Client: The target is an AraC family transcriptional regulator from a Bacteroidales bacterium: MTKLYSKVLGLMEEKRPWLDGDFCVGQLAKRLFCSRSVLSKTINICSGHNFRWLVNYYRIIYAAALMKKDPYMKIEEVAKLSGFNTLPTFNSAFKLMMKERPSEYMARVREATLPRRLPSMSRGLRP

The starting binder is a nanobody: EVQLVESGGGVVQPGGSLRLSCVASRIIFSTDYIAWYRQTPGNQRDWLATIFDNGIKNYADSVKGRFTVSRDNAKNTVYLQMNSLRPEDTALYYCRDGLDLYWGQGTLVTVSS

In silico complex, binder last:
Amino acid sequence: MTKLYSKVLGLMEEKRPWLDGDFCVGQLAKRLFCSRSVLSKTINICSGHNFRWLVNYYRIIYAAALMKKDPYMKIEEVAKLSGFNTLPTFNSAFKLMMKERPSEYMARVREATLPRRLPSMSRGLRP
Amino acid sequence: EVQLVESGGGVVQPGGSLRLSCVASRIIFSTDYIAWYRQTPGNQRDWLATIFDNGIKNYADSVKGRFTVSRDNAKNTVYLQMNSLRPEDTALYYCRDGLDLYWGQGTLVTVSS
Repeated sequence: MTKLYSKVLGLMEEKRPWLDGDFCVGQLAKRLFCSRSVLSKTINICSGHNFRWLVNYYRIIYAAALMKKDPYMKIEEVAKLSGFNTLPTFNSAFKLMMKERPSEYMARVREATLPRRLPSMSRGLRP
Repeated sequence: EVQLVESGGGVVQPGGSLRLSCVASRIIFSTDYIAWYRQTPGNQRDWLATIFDNGIKNYADSVKGRFTVSRDNAKNTVYLQMNSLRPEDTALYYCRDGLDLYWGQGTLVTVSS
């Protein structure tokens, strides 16, 4: 069970199948030569979460990294690039994992990439 | 720094096909993905399709089933195969490395009878 879970994480990190919007537990089970039941149980026991949560974890970390690199990218594009088929599903997963909306996160990244605020000028200008 | 050059645009009738090419100026990718976009005058660029370094592909709903992205690593080229073209596909088409903030000149596709 621990060895199977290590193979799951290795495949997720090396091959990044979660980028595919159609990625499902059946495809993962086939790649690892195990049943869906064994795989789902292993993920649940080892991570404390289901398969969908694990996939969304990798997708959201990637989405956040995209936003850090280009904080002016459209939210819909970030969602699709990260493997989400719909924007509502992306928004729900993002809020669950990051504890804020995608737009709020992106606004914070834009703020953080501006030069350090000048004393009086910064008070008069929105960064 | 990767410079990408788009080509293959032209005039085609509705229902026709075109294949666009995106050629890297350097032989080696260091990028995560290459993506295709299009733009009409006065509008923002619209994302169309992405191909990742591992071969995974994603498509915008507006082109899914009609457009196919592919890669030829030997030629350091990414292709956009466009089938069943419609007048609304008329645009300037761009490819971009996902880590690059620069845009090329693009290649014009005109779909008209």

Consultant: All structures and binding outcomes here are computed, not measured.

Client: Numbering sequentially along each chain, the first trial changes the binder's N to G at position 54, in CDR2. What happens?

Consultant: It ranks far lower. N54 hydrogen-bonds to the backbone of target K15. Glycine has no side chain to do that, and the model cannot place the variant reliably.

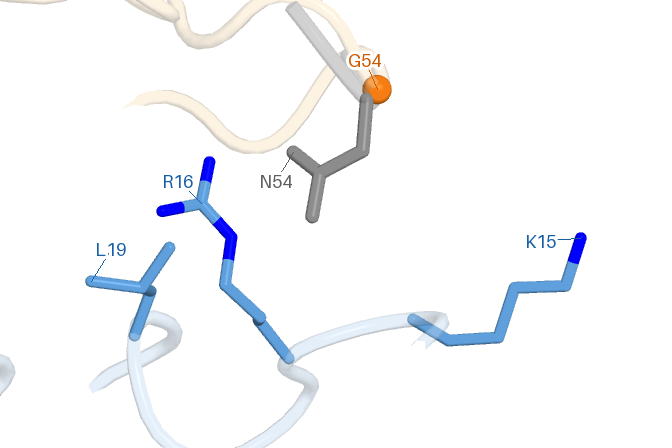
N to G at position 54, overlaid on the parent's pose, with old side chain gray, new orange, and target K15, R16 and L19 blue. Here and below, any dashes link polar atoms that lie close in one sampled model; only those that persist from model to model count as bonds in the text.

Client: What about F to H at position 52, in CDR2, with L to P at position 99, in CDR3?

Consultant: The pair is predicted to improve binding and becomes the parent. Histidine keeps a ring against target L19 and Y62, and replaces packing on target L81 with a hydrogen bond to its backbone. Proline, like leucine, rests against target K69. Either substitution could be responsible.

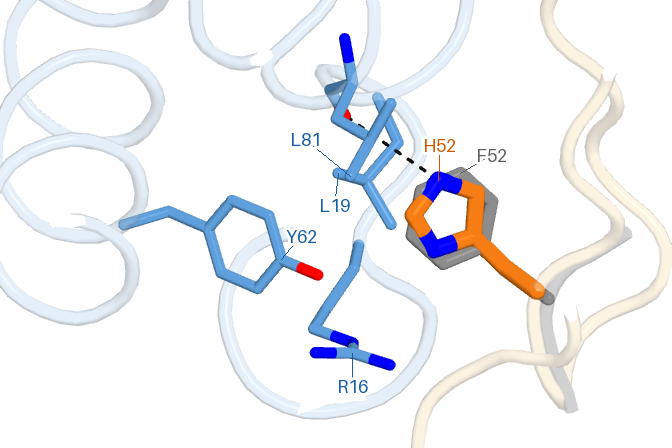
F to H at position 52, beside target R16, L19, Y62 and L81.

Client: D to S at position 32, in CDR1, with N to D at position 54?

Consultant: The predicted effect is strongly negative, with no dependable pose. Serine cannot keep D32's salt bridge to target R16, and aspartate lacks N54's hydrogen-bond donor. Both losses may matter.

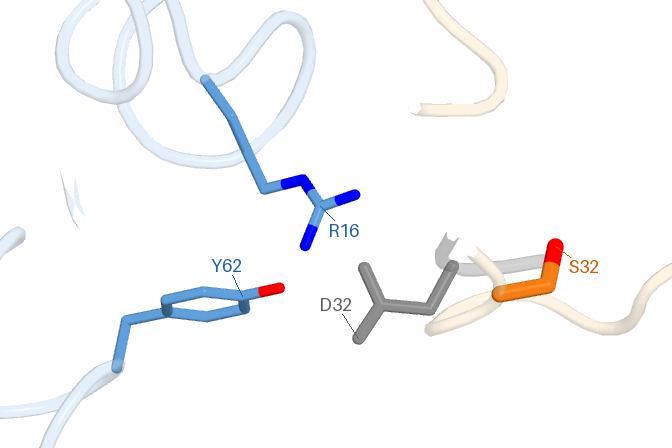
D to S at position 32, overlaid on the parent's pose, near target R16 and Y62.

Client: D to P at position 53, again with N to D at position 54?

Consultant: This is much less likely to bind, by the model, and its placement is uncertain. Proline removes the charge that pairs with target R16 and may distort CDR2, though its effect is not isolated.

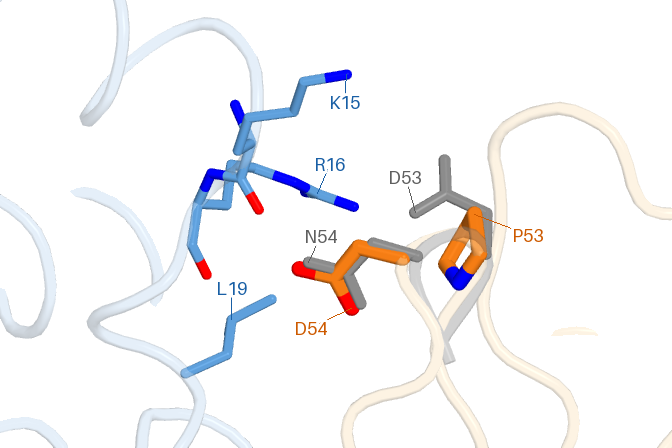
D to P at position 53 and N to D at position 54, overlaid on the parent's pose, near target K15, R16 and L19.

Client: I to V at position 56, in CDR2, with P to I at position 99?

Consultant: The ranking is about level, so the parent stays. The smaller valine keeps target L19 and D20 but loses P17, while isoleucine only grazes target K69. Binder N54 gains a hydrogen bond to the target backbone and binder N58 loses one, perhaps an even trade.

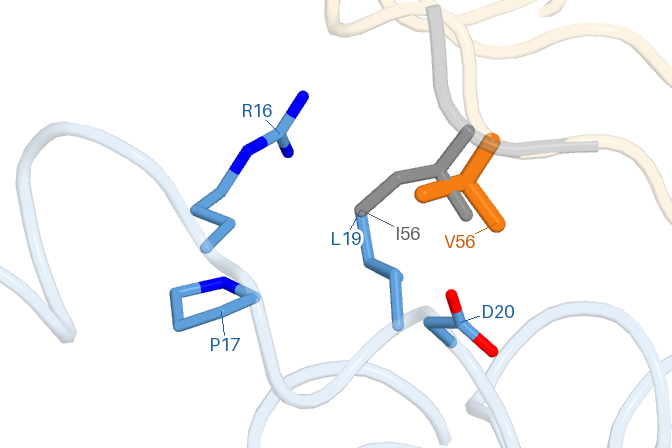
I to V at position 56, beside target R16, P17, L19 and D20.

Client: Y to D at position 33, in CDR1, with R to I at position 96, in CDR3?

Consultant: They are predicted to impair binding severely, and no convincing complex emerges. Y33 lies against target L66 and L81, a greasy patch where burying a charge is probably costly. Isoleucine also forfeits R96's salt bridge with target D70.

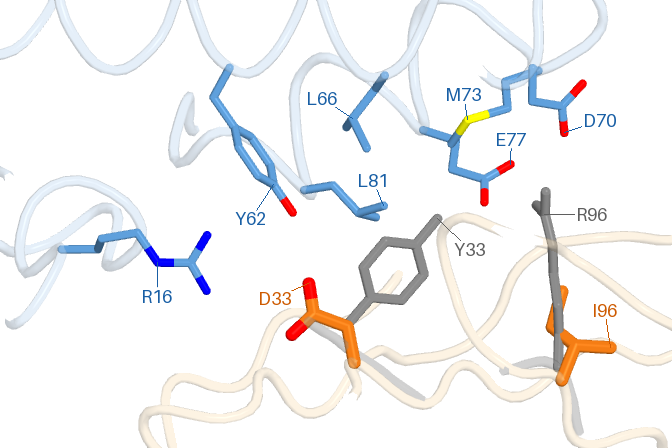
Y to D at position 33 and R to I at position 96, overlaid on the parent's pose, near target L66, D70 and L81.

Client: Y to W at position 33, with H to T at position 52?

Consultant: That ranks far lower, without a trustworthy pose. Tryptophan may crowd the target leucines that Y33 touches, or threonine may be too short to replace the histidine ring.

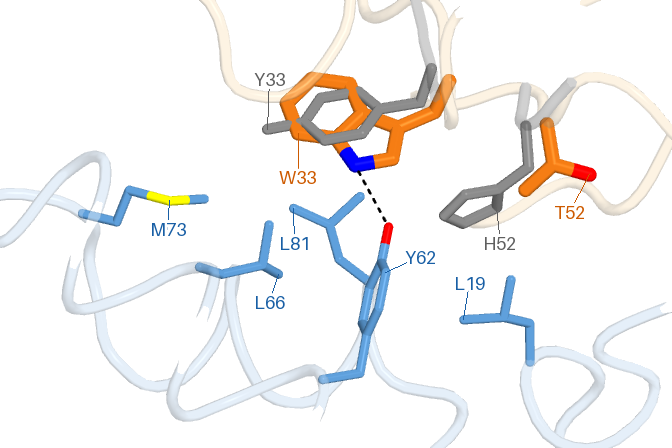
Y to W at position 33 and H to T at position 52, beside target L19, Y62, L66 and L81.

Client: H to D at position 52 alone?

Consultant: The predicted effect is sharply negative, and the pose is unresolved. A small, charged carboxylate probably suits the surface of target L19 and Y62 poorly, and it cannot donate a hydrogen bond to the target's L81 backbone.

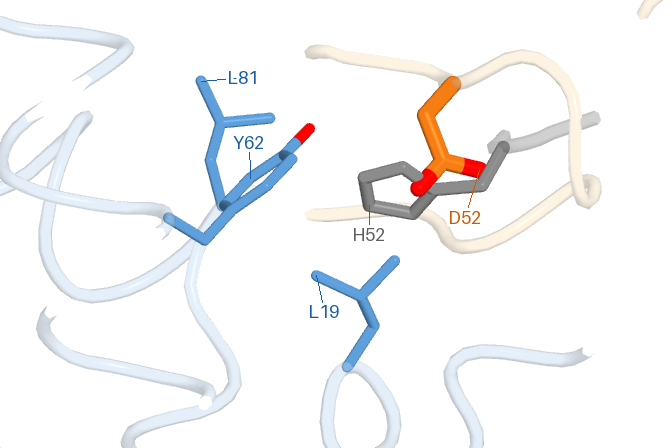
H to D at position 52, beside target L19, Y62 and L81.

Client: I to R at position 56, with R to H at position 96?

Consultant: By the model, binding is far less likely, with no settled pose. Arginine brings length and charge where I56 nestles against target P17, L19 and D20. Histidine, shorter than R96 and mostly neutral, probably cannot sustain the bridge to target D70.

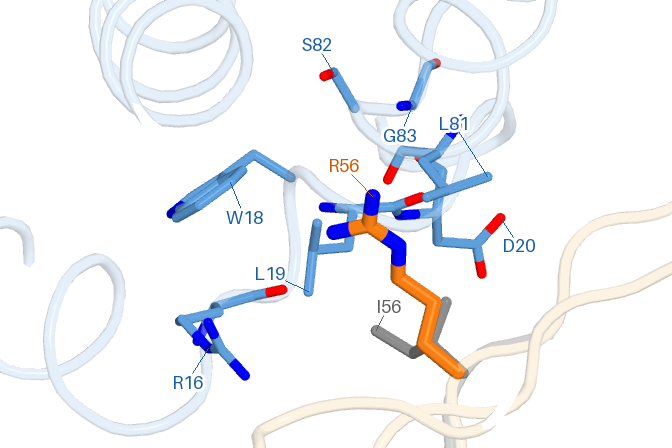
I to R at position 56, overlaid on the parent's pose, near target R16, L19, D20 and L81.

Client: H to G at position 52, with Y to W at position 59, both in CDR2?

Consultant: This ranks far below the parent and cannot be placed with confidence. Y59 only brushes target K80, so losing the well-packed H52 ring seems the likelier cause, though tryptophan may contribute.

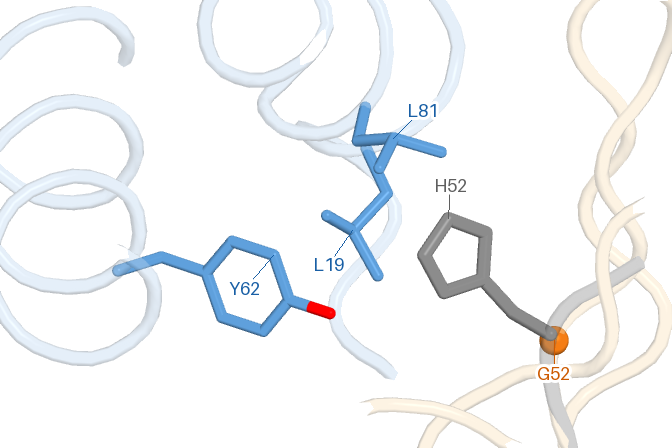
H to G at position 52, beside target L19, Y62 and L81.

Client: Y to H at position 59, with R to L at position 96?

Consultant: The pair is predicted to impair binding greatly. Position 59 still skims target K80, but leucine gives up the salt bridge to target D70 and scarcely reaches target R123. The lost charge pair is the main suspect.

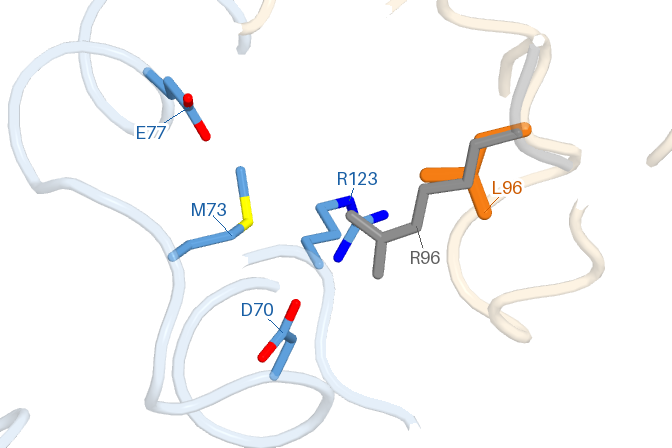
R to L at position 96, with target D70, M73, E77 and R123.

Client: I to V at position 56, now with P to S at position 99?

Consultant: The predicted effect is neutral, and the parent is kept. Valine again loses target P17, and serine hardly meets target K69. With polar serine and greasy isoleucine faring alike, position 99 seems tolerant in this parent.

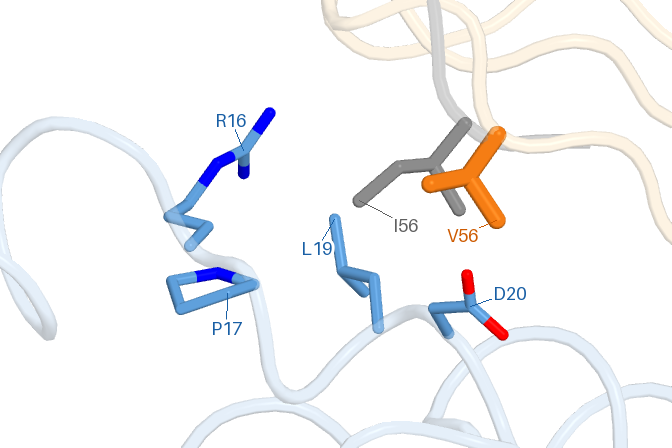
I to V at position 56, near target R16, P17, L19 and D20.

Client: D to Q at position 32, with R to F at position 96?

Consultant: It ranks much lower. Glutamine loses the bridge to target R16 and the contacts with target Y62, while phenylalanine leaves target D70 and finds no lasting partner. Binder D46's bridge to target K74 also goes. Together, these losses suggest that charge pairing matters.

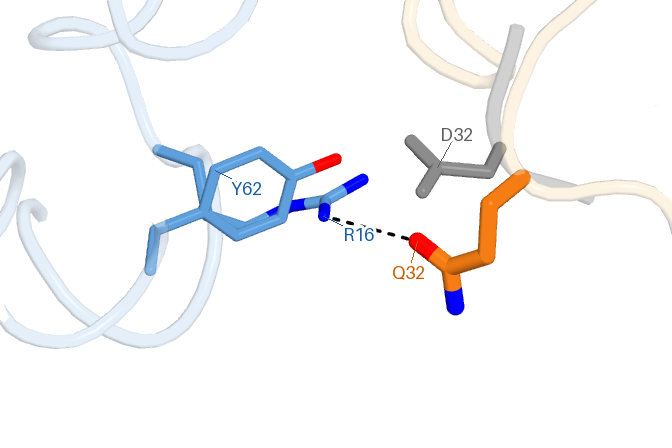
D to Q at position 32, with target R16 and Y62.

Client: N to L at position 58, in CDR2?

Consultant: The model makes this less likely to bind. N58 hydrogen-bonds to the backbone of target L19 and K80. Leucine instead leans on target L81, which binder Y33 and W47 stop touching, so its bulk may displace useful neighbours.

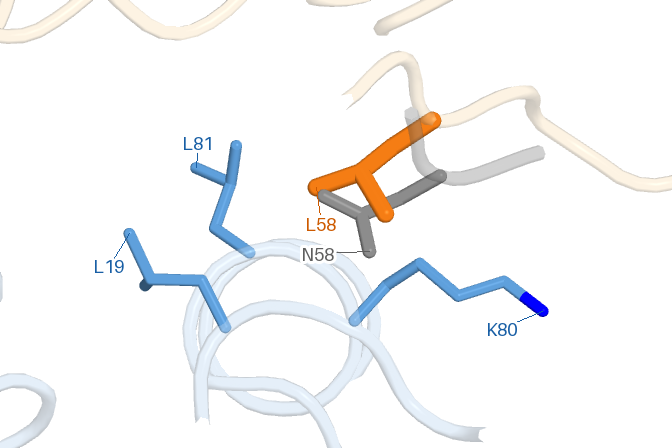
N to L at position 58, beside target L19, K80 and L81.

Client: D to L at position 53 alone?

Consultant: The predicted effect is large and negative, leaving no reliable pose. Leucine cannot form D53's salt bridge with target R16, which suggests that this pairing anchors CDR2.

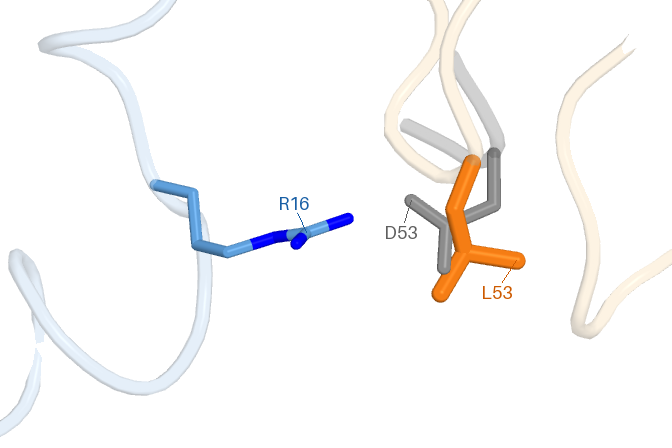
D to L at position 53, overlaid on the parent's pose, near target R16.

Client: H to K at position 52?

Consultant: Lysine ranks far lower. It touches target L19 and L81 and keeps the hydrogen bond to the latter's backbone, but loses target Y62. Binder I56 and L101 also lose packing. The hydrogen bond appears insufficient without a ring.

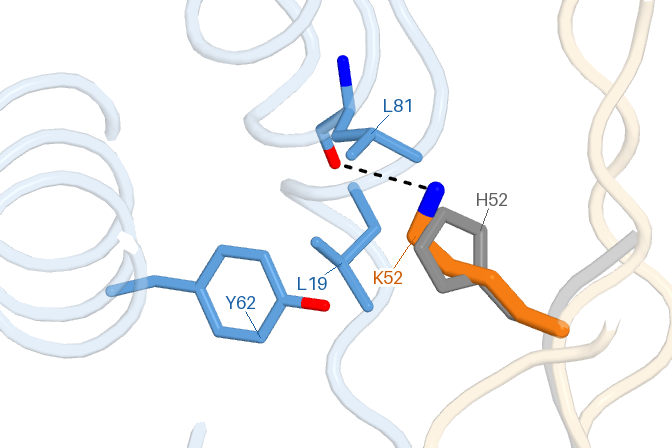
H to K at position 52, with target L19, Y62 and L81.

Client: I to T at position 56, with N to A at position 58?

Consultant: This ranks higher and becomes the parent. Threonine keeps target L19 and D20 but not P17. Alanine still touches target K80, without asparagine's hydrogen bonds. Binder N54 gains a bond to the backbone of target R16, while binder D46 loses its salt bridge. Smaller side chains may seat CDR2 better, but the contacts do not clearly explain the gain.

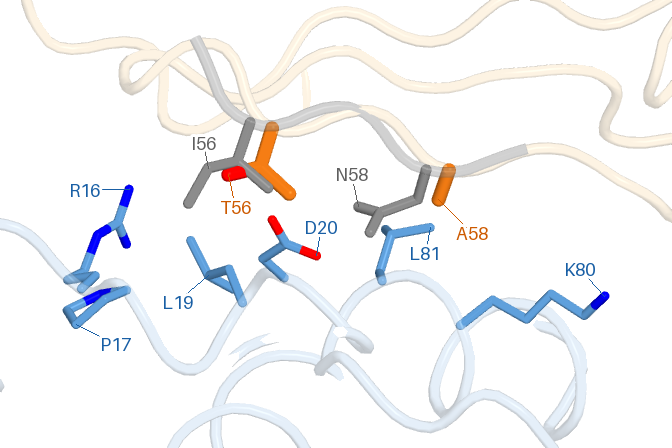
I to T at position 56 and N to A at position 58, near target P17, L19, D20 and K80.

Client: L to G at position 101, in CDR3?

Consultant: It is predicted to improve binding and is carried forward. Glycine drops leucine's contact with target D70, and binder D100 loses a salt bridge to target K69. However, binder P99 now reaches target L66, and binder D61 no longer sits near the like-charged target E76. Glycine may let the loop settle more comfortably.

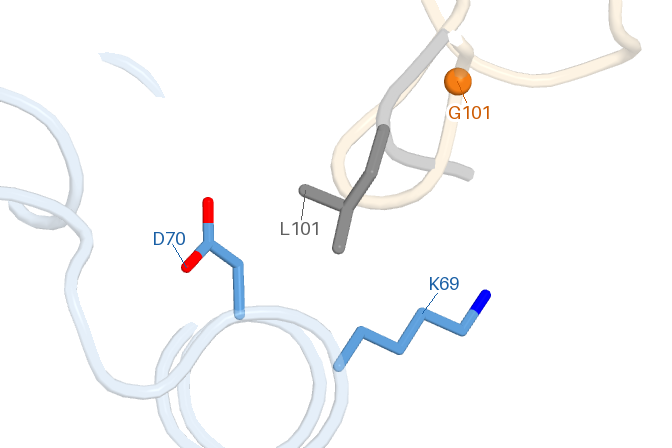
L to G at position 101, with target K69 and D70.

Client: Y to F at position 59, with P to I at position 99?

Consultant: The predicted effect is negative, so the parent stands. The backbones of F59 and I99 hydrogen-bond to target K80 and K69 respectively, but proline's packing against target L66 and K69 disappears. Proline may matter more in this parent, although the substitutions cannot be separated.

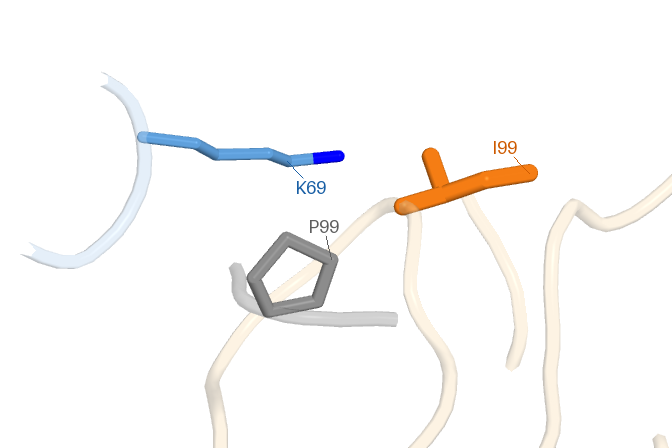
P to I at position 99, with the parent overlaid on the new pose, near target K69.

Client: Which design is best overall?

Consultant: The one carrying H52, T56, A58, P99 and G101, which ranks far above the start and has a confidently predicted interface: EVQLVESGGGVVQPGGSLRLSCVASRIIFSTDYIAWYRQTPGNQRDWLATIHDNGTKAYADSVKGRFTVSRDNAKNTVYLQMNSLRPEDTALYYCRDGPDGYWGQGTLVTVSS

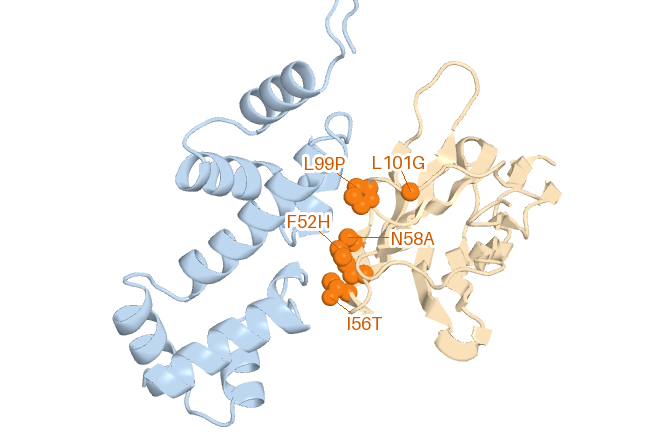
The final complex, with target pale blue, binder pale orange, and side chains differing from the start as orange spheres.

Client: What does this target want from a binder?

Consultant: The predictions favor charge pairs around a hydrophobic patch. Keep the binder's acidic D32 and D53 facing target R16, basic R96 facing target D70, and the N54 amide against the target backbone. The evidence is cleanest for positions 53 and 54, each changed alone.

On the patch formed by target L19, Y62, L66 and L81, they favor tyrosine at binder position 33 and a ring, histidine or phenylalanine, at 52. The binder's framework Y37, W47 and D61, along with T50, cover target E77, K80 and L81, but remain untested.

Around that core, they favor compact residues: T56 with A58, and P99 with G101. Avoid removing the charges that face target R16 and D70, replacing the ring at 52, or putting leucine's bulk at 58.